Side-chain replacements in a minibinder against a putative Ran-specific GTPase-activating protein from Entamoeba

A surface that mixes nonpolar side chains with charged ones poses a chemical problem: a binder must shield the former from water without burying the latter unpartnered. The site considered here, on a putative Ran-specific GTPase-activating protein from Entamoeba, is such a surface, formed mostly by strands and loops. The binder has 70 residues and four helices.

Target sequence, possibly a single domain of the protein: MSATEADNKTITPNNTTTLDDPEAEADIHFEPVVQLKEIPQPKSEEETKFEARALCMRYDAEAKEWKERGRGDIKILRHPKTQYSRVILIRDQILKLACDHFCHPKVVLKDVPSNDKCIMYAVGKDFAQETPCQMLFTFRFNTAEICKQFKEAFQAAQKEMEEVFNKKD

Starting binder: MLEELDEEERRIFETSPFGQNFVEEYDEMKRKGASEEALRKFVDFLKDIFKGLFVPDEEYLEMRKEYLNQ

Predicted complex (target, then binder):
């Protein structure tokens, strides 16, 4: 539960050079630069299998309601060595992930009957937050065709991952 | 049959985004006299989405470790 408390000191302290010495230079309140979390990026060897604009809704179990997590660029990324694929969505202004989860074969993608631009599914672990956790997502795409293409790309990734699992047996 | 959903599951489907209310859809089917088999299939459909939650944590964490170490 407290795994995050150790993280605030591992970052390079480039901005701790100001000691309380003569005021000549930096009376300015020279605030230490708080290190921001790294901007999430695809790994350089990952292959983009799908890319689109999407709106991410997540069910917030504590609030008991669906919440908008963000709009941005959703991607399905495949790593050639593991042959695993994951979905990420990089939120526009904040540049943090709205989601980060594998296209696991057991994920069941459900069409939303009243809205063919939308798809719903649950994952057992999403890694976009400090503590990986279960998530229930609904994504809305700009068009039904794009949503269909996302579903097809996700399912192709699931099929490949299932084959990888069978080879390890 | 819809009572097989716990309170949170029911809320998830009652408040689905973008105007969808699966609980109302079930109730309408029941009012129109849908068979028990049809109602059962609908509830199974709703529960099916949660199958993704049953992957063991250890499996996900090992996959994550493999993925990140490449």
């Amino acid at each position: 539960m407290s795994a995050t408390e150790a993280d605030n000191k591992t970052i390079t302290p480039n901005n701790t050079t100001t000691l309380d010495d003569p005021e000549a230079e930096a009376d300015i309140h020279f605030e230490p630069v708080v290190q921001l979390k790294e901007i999430p990026q695809p790994k350089s060897e990952e292959e983009t299998k799908f890319e689109a604009r999407a709106l991410c809704m997540r069910y917030d179990a504590e609030a008991k309601e669906w919440k908008e997590r963000g709009r941005g660029d959703i991607k399905i990324l495949r790593h050639p060595k593991t042959q695993y694929s994951r979905v990420i969505l990089i939120r526009d202004q904040i540049l943090k992930l709205a989601c980060d989860h594998f296209c696991h074969p057991k994920v069941v993608l459900k069409d939303v009957p009243s809205n063919d631009k939308c798809i719903m599914y649950a994952v057992g672990k999403d890694f976009a937050q400090e503590t990986p956790c279960q998530m229930l997502f609904t994504f809305r795409f700009n068009t039904a065709e794009i949503c269909k293409q996302f579903k097809e790309a996700f399912q192709a990734a699931q099929k490949e991952m299932e084959e990888v699992f069978n080879k390890k047996d | 049959m819809l009572e097989e959903l716990d309170e949170e599951e029911r809320r998830i489907f009652e408040t689905s985004p973008f105007g969808q209310n699966f609980v109302e859809e079930y109730d309408e089917m029941k009012r129109k006299g849908a068979s028990e088999e049809a109602l059962r299939k609908f509830v199974d459909f709703l529960k099916d989405i949660f199958k993704g939650l049953f992957v063991p944590d250890e499996e996900y964490l090992e996959m994550r470790k493999e993925y990140l170490n490449q």

All structures and binding effects described here are computed rather than measured, and they may be mistaken. Each candidate is compared with the baseline, the best design up to that point, and every replacement is made in the binder.

The first candidate, L53N+V55N+Y67Q+L68W, is predicted to be damaging. In the starting design, binder Leu53 rests on target Ala122 and Gln134, and binder Val55 on target His104 and Lys106. On helix 4, binder Tyr67 lies among target His79, Tyr84, Arg86 and Phe102 and hydrogen-bonds to Glu46. The candidate cannot be placed reliably on the target. Exchanging nonpolar and aromatic groups for amides may weaken these patches, but no single replacement can be blamed.

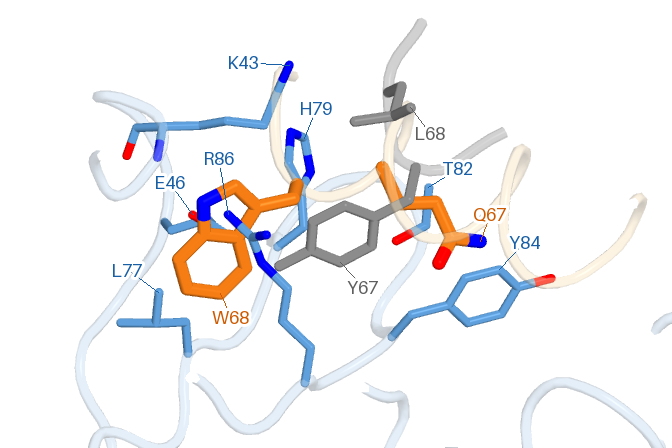
Y67Q and L68W laid onto the earlier pose, with old side chains gray, new ones orange and target residues, including Lys43, Glu46 and His79, blue. These views use one predicted model apiece and draw its polar contacts as dashes; the text follows the consensus of the predictions, so the two can differ.

F22L+D48A+I49K+R64Y brings a large predicted loss. It removes the salt bridges from binder Asp48 to target Lys110 and from binder Arg64 to target Asp100. It also puts a positive charge at binder position 49, where isoleucine lies against target Lys110, Met120, Tyr121 and Leu136. Any of these changes could be costly, although the modelled pose is too uncertain to show new contacts.

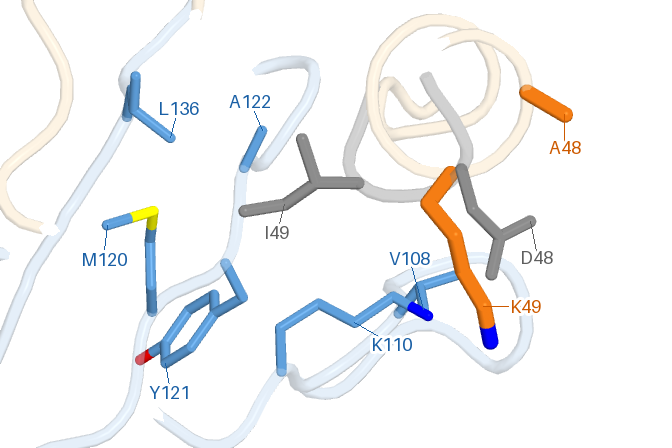
I49K and D48A laid onto the earlier pose, near target Lys110, Met120 and Leu136.

E8A, in helix 1, is predicted to be tolerated, with no clear change. Binder Glu8 touches target Tyr59, whereas alanine finds no lasting partner. That contact appears to contribute little, and the starting design remains the baseline.

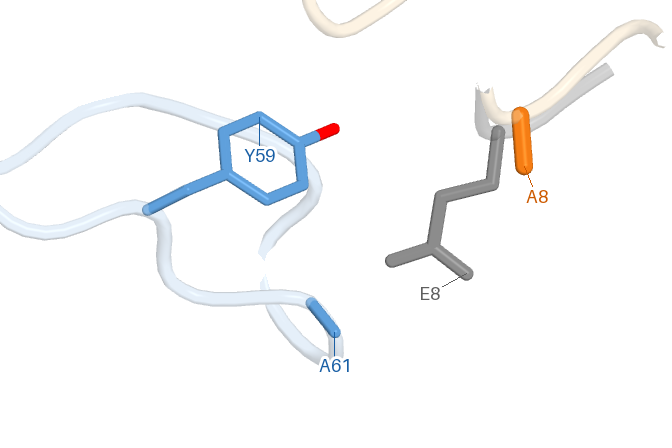
E8A with target Tyr59 and Ala61.

For P17F+Q20Y+I49Y+L53H, the predicted effect is negative. Binder Pro17 originally sits against target Met57, Trp66 and Thr138, and binder Gln20 hydrogen-bonds to target Ser114. Aromatic rings at these positions and in place of the aliphatic Ile49 and Leu53 of helix 3 may crowd the interface, but there is no dependable pose against which to check this.

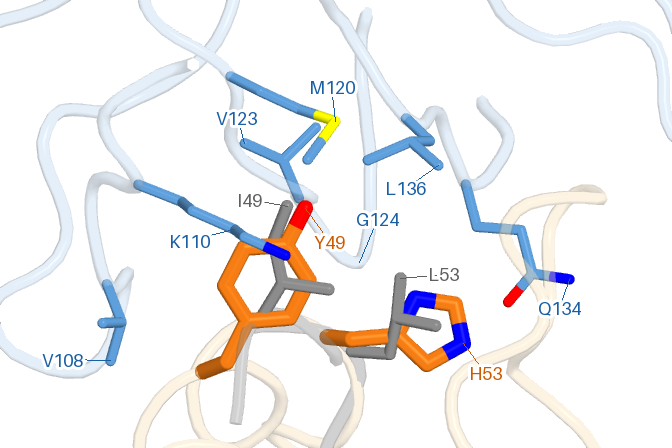
I49Y and L53H with target Met120, Gln134 and Leu136.

I49L is predicted to be strongly advantageous and becomes the baseline. Leucine meets the same target residues as isoleucine, namely Lys110, Met120, Tyr121 and Leu136, but the binder shifts. Binder Pro17 now reaches target Gln134, and binder Phe18 reaches target Tyr59 and Met135, while Arg11 and Ile12 of helix 1 give up hydrogen bonds to target Lys64 and Trp66. Leucine is an isomer of isoleucine that branches one carbon farther from the backbone, so the gain plausibly comes from shape, which may let helix 3 settle better against the target strands.

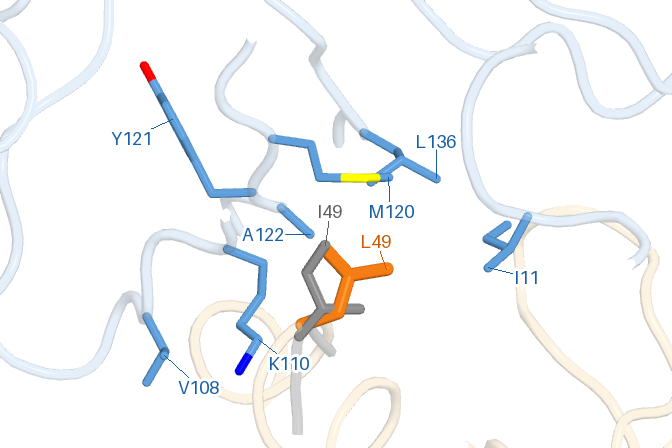
I49L with target Lys110, Met120, Tyr121 and Leu136.

The predicted effect of F42Y is neutral, and it is not retained. Neither ring at this helix 3 position makes persistent contact with the target, so the added hydroxyl apparently has nothing to engage.

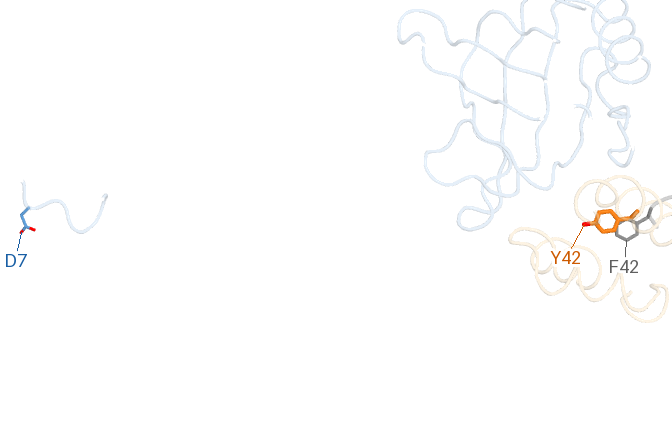
F42Y with target Asp7.

F42W+D48Y+L49D+D57E is predicted to be severely damaging. Binder Asp48 gives up the charge that pairs with target Lys110, and a carboxylate replaces binder Leu49 in the largely nonpolar patch around target Met120 and Leu136. Stripping water from a charged group is expensive, which makes L49D a likely contributor. However, no reliable pose emerges, and the replacements are not tested separately.

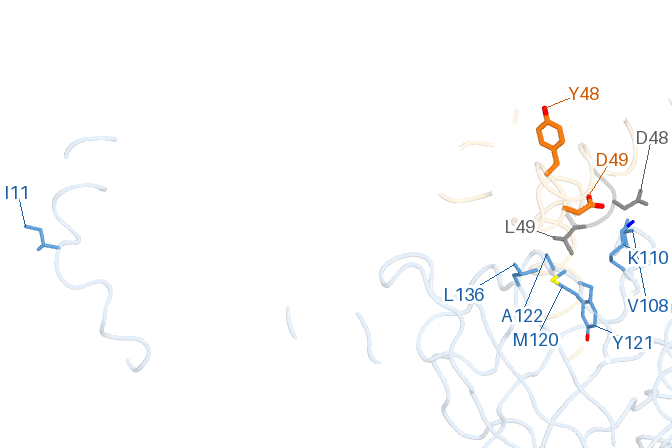
L49D and D48Y with target Val108, Lys110, Met120 and Leu136.

A predicted loss follows from D57W+M63Y+R64M+E66Y, all in helix 4. The salt bridges from binder Asp57, Arg64 and Glu66 to target Lys125, Asp100 and Lys168, respectively, disappear, although binder Glu62 takes over the last. In the binder, the new Trp57 has no steady partner, Tyr63 and Met64 lean on target Phe127, and Tyr66 hydrogen-bonds to target His79. Position 63 keeps target Phe102 but leaves Tyr84, His104 and Phe165. The new contacts seem not to repay those surrendered.

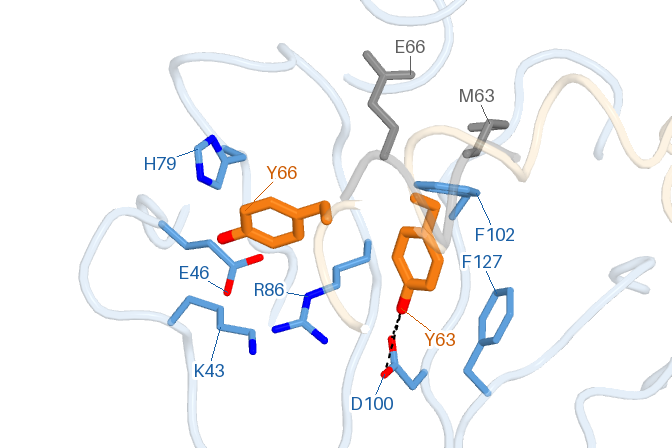
M63Y and E66Y with target His79, Phe102 and Phe127.

F54L+Y60N+M63L+E66D gives a predicted gain, and all four replacements join I49L in the baseline. Binder Leu63 lies against the rings of target Tyr84, Phe102 and Phe165, as methionine does, but no longer reaches His104. Binder Leu54 only grazes target Lys106. Binder Asn60 keeps contact with target Lys125 without the tyrosine's hydrogen bond to the Gly124 backbone, and binder Asp66 keeps the hydrogen bond to target Tyr84 without the salt bridge to Lys168. Since contacts are mostly lost, they do not explain the gain. The less flexible leucine may suit the aromatic cluster, but its contribution is not isolated.

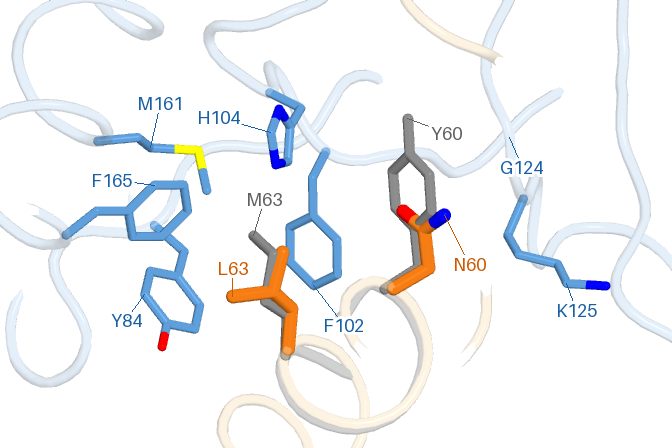
M63L and Y60N with target Tyr84, Phe102, Lys125 and Phe165.

With L49I+D57W+Y67H+L68W, the predicted effect is strongly negative. Isoleucine at binder position 49 loses target Tyr121 and Leu136, along with the backbone hydrogen bond that Leu49 makes to target Ala122 in this baseline. Binder Trp57 touches target Lys125 but cannot pair with its charge. Binder His67 keeps the hydrogen bond to target Glu46 and loses those to Lys43 and Arg86, while binder Trp68 settles against target Pro40 and Lys43. The earlier single replacement at position 49 suggests that reversing it accounts for part of the loss.

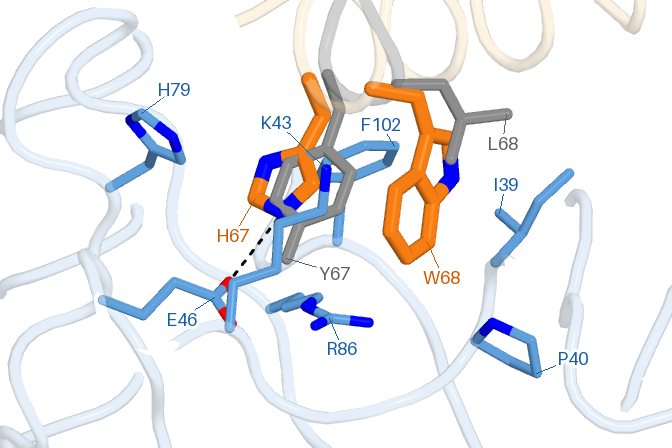
Y67H and L68W with target Pro40, Lys43, Glu46 and Arg86.

F18W+V55I+L63A+Q70R is predicted to be damaging. Binder Trp18 adds a contact with target Ala61, and binder Ile55 keeps the partners of valine. Binder Ala63, however, falls short of target Phe165, binder Arg70 loses target His79, and the backbone bond from binder Leu49 to target Ala122 is gone. An underfilled aromatic cluster around position 63 is one reasonable explanation among several.

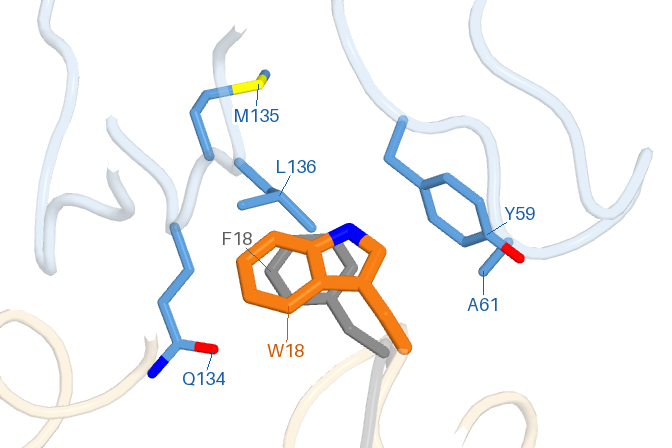
F18W with target Tyr59, Ala61, Met135 and Leu136.

L63E produces a predicted loss. Glutamate still meets target Tyr84, Phe102 and Phe165, so the difficulty is probably the cost of holding a charge among aromatic rings. The same neighbours need not mean an equally favourable interaction. The backbone bond between binder Leu49 and target Ala122 also disappears.

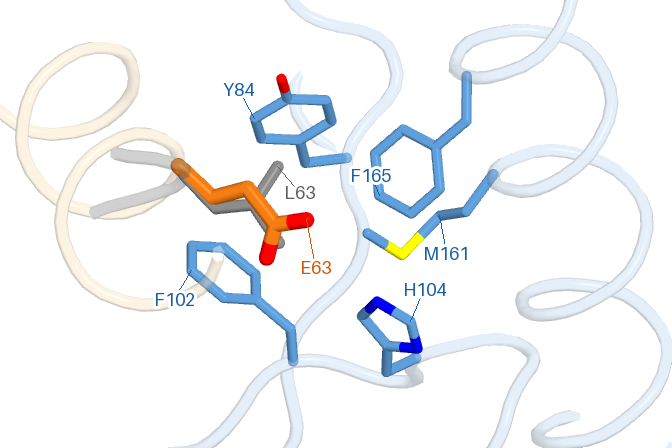
L63E with target Tyr84, Phe102 and Phe165.

L68Y, near the end of helix 4, is predicted to be tolerated without benefit. Binder Leu68 only brushes target Lys43, whereas tyrosine rests against it and hydrogen-bonds to target Arg86. Nearby, binder Arg64 moves away from the like charge of that arginine and reaches target Phe102, but binder Tyr67 loses its backbone bond to target Lys43 and binder Asp66 its packing against target Tyr84. These changes may cancel, and the baseline keeps leucine.

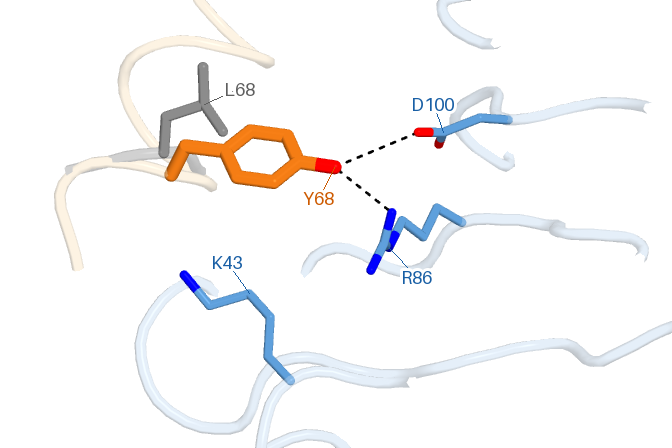
L68Y with target Lys43, Arg86 and Asp100.

K51S leaves predicted binding essentially unchanged. In helix 3, Lys51 lies along target Val108, while serine instead hydrogen-bonds to the target backbone at Lys106 and Val108. Binder Phe45 also parts from target Met120. The exchange of packing for hydrogen bonds appears roughly even and is not carried forward.

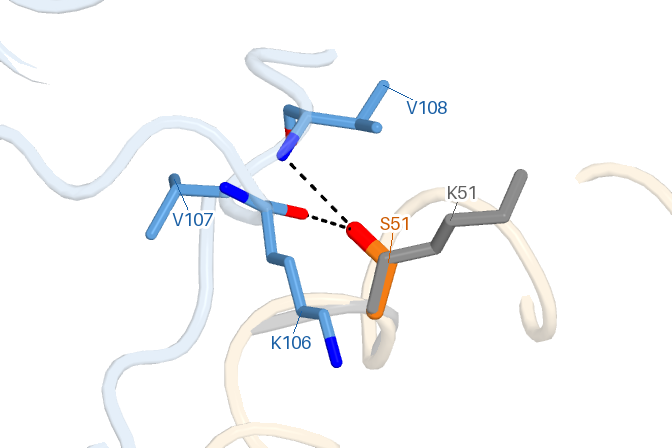
K51S with target Lys106, Val107 and Val108.

For S16E, the predicted effect is negligible, and the baseline stands. Serine and glutamate alike only skim target Gln134 from this binder loop, so the added charge probably stays in water.

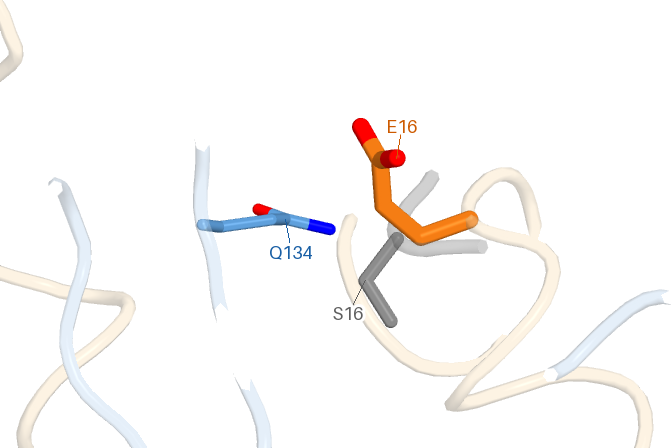
S16E with target Gln134.

F18I, in helix 2, is predicted to be tolerated but offers no gain. Isoleucine retains the phenylalanine's contacts with target Tyr59 and Leu136 and drops those with Gln134 and Met135, while binder Ser16 picks up a hydrogen bond to target Gln134. An aromatic ring seems dispensable here.

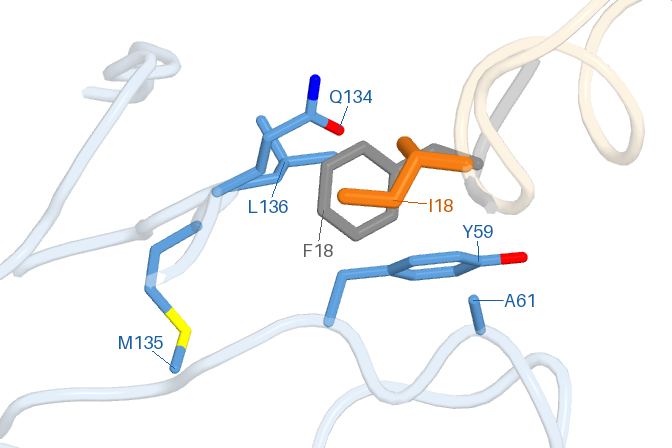
F18I with target Tyr59, Gln134, Met135 and Leu136.

The predicted effect of L49G is negative. Glycine preserves the backbone hydrogen bond to target Ala122 but has no side chain to cover target Lys110, Met120, Tyr121 and Leu136. Binder Asp48 also loses touch with target Val108, and new contacts made by binder Glu25 and Phe45 do not compensate. This points to the leucine side chain itself as important, although glycine may also loosen helix 3.

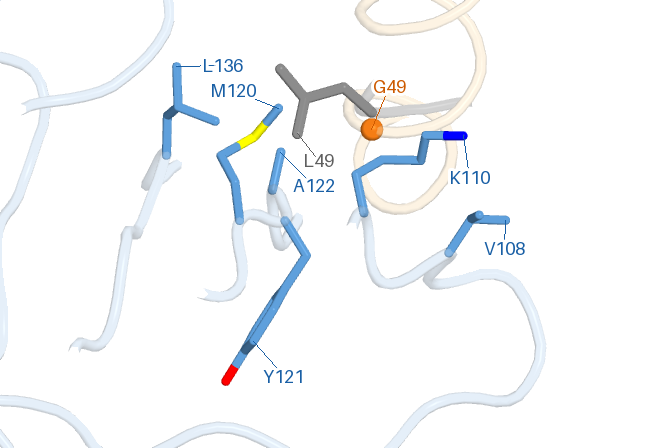
L49G with target Met120, Tyr121, Ala122 and Leu136.

F18M yields neither a predicted gain nor a loss, so phenylalanine stays. Methionine holds on to target Tyr59, Gln134 and Leu136 and misses only Met135. As with isoleucine, a sizeable nonpolar side chain appears sufficient.

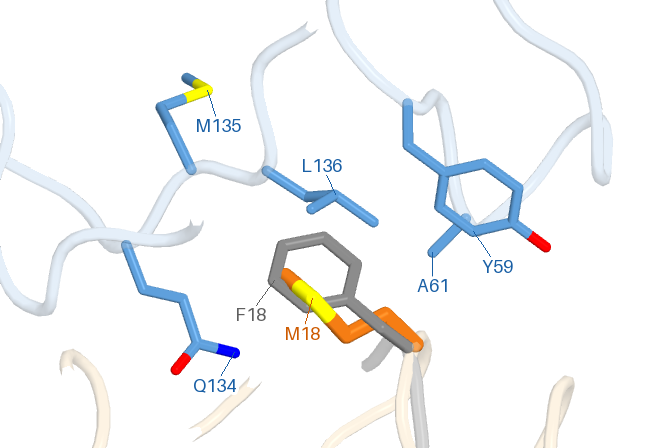
F18M with target Tyr59, Gln134, Met135 and Leu136.

K51A is predicted to be tolerated, and the baseline is unchanged. Alanine touches target Val108 as lysine does. Together with the serine result, this suggests that neither length nor positive charge matters much at binder position 51.

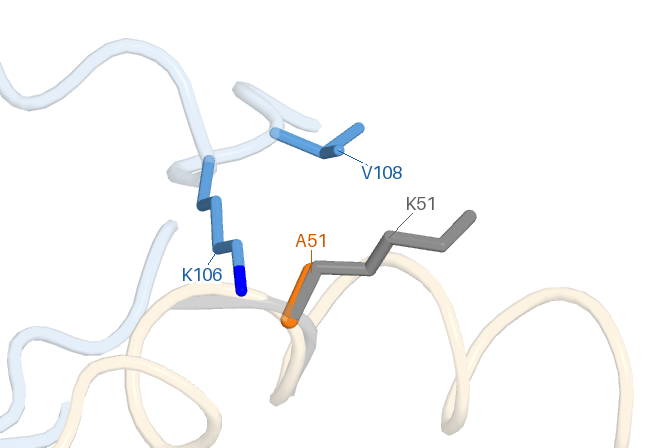
K51A with target Lys106 and Val108.

The best design overall is I49L+F54L+Y60N+M63L+E66D. It shows a large predicted gain over the starting binder, and its interface is modelled with confidence.

Final binder: MLEELDEEERRIFETSPFGQNFVEEYDEMKRKGASEEALRKFVDFLKDLFKGLLVPDEENLELRKDYLNQ

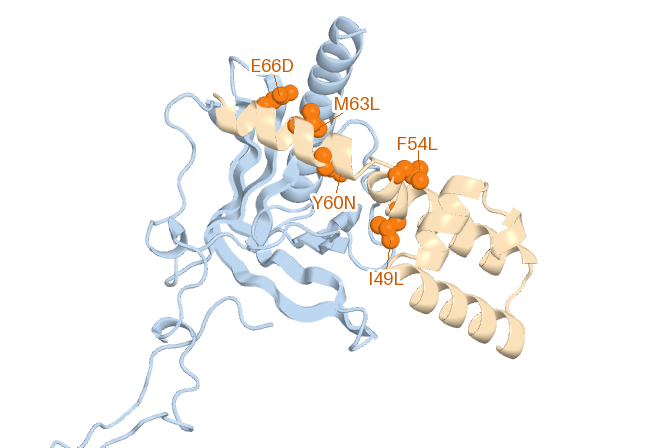
The whole final complex, with the target pale blue, the binder pale orange and the side chains that differ from the start as orange spheres.

The predictions favour a binder with nonpolar anchors on helices 3 and 4. The clearest preference is for leucine at binder position 49, against target Lys110, Met120, Tyr121 and Leu136, with a backbone hydrogen bond to Ala122. Isoleucine and glycine are each poorer there, and lysine, aspartate and tyrosine appear only in combinations with predicted losses. At binder position 63, the favoured design sets leucine among target Tyr84, Phe102 and Phe165. Glutamate is disfavoured on its own, while the evidence against alanine and tyrosine comes from combined replacements.

Around these anchors, the favoured design keeps salt bridges from binder Asp48, Asp57 and Arg64 to target Lys110, Lys125 and Asp100, respectively. It also keeps binder Leu53 against target Ala122, and binder Tyr67 hydrogen-bonded to target Glu46 and Arg86. Every candidate that replaces these residues is predicted to bind less well, though none is changed alone. Binder position 18 accepts phenylalanine, isoleucine or methionine against target Tyr59 and Leu136, and binder positions 8, 16, 42, 51 and 68 tolerate the single replacements tried. Overall, the predictions favour well-fitted aliphatic anchors with paired charges around them, and argue against charging or truncating those anchors or trading salt bridges for aromatic bulk.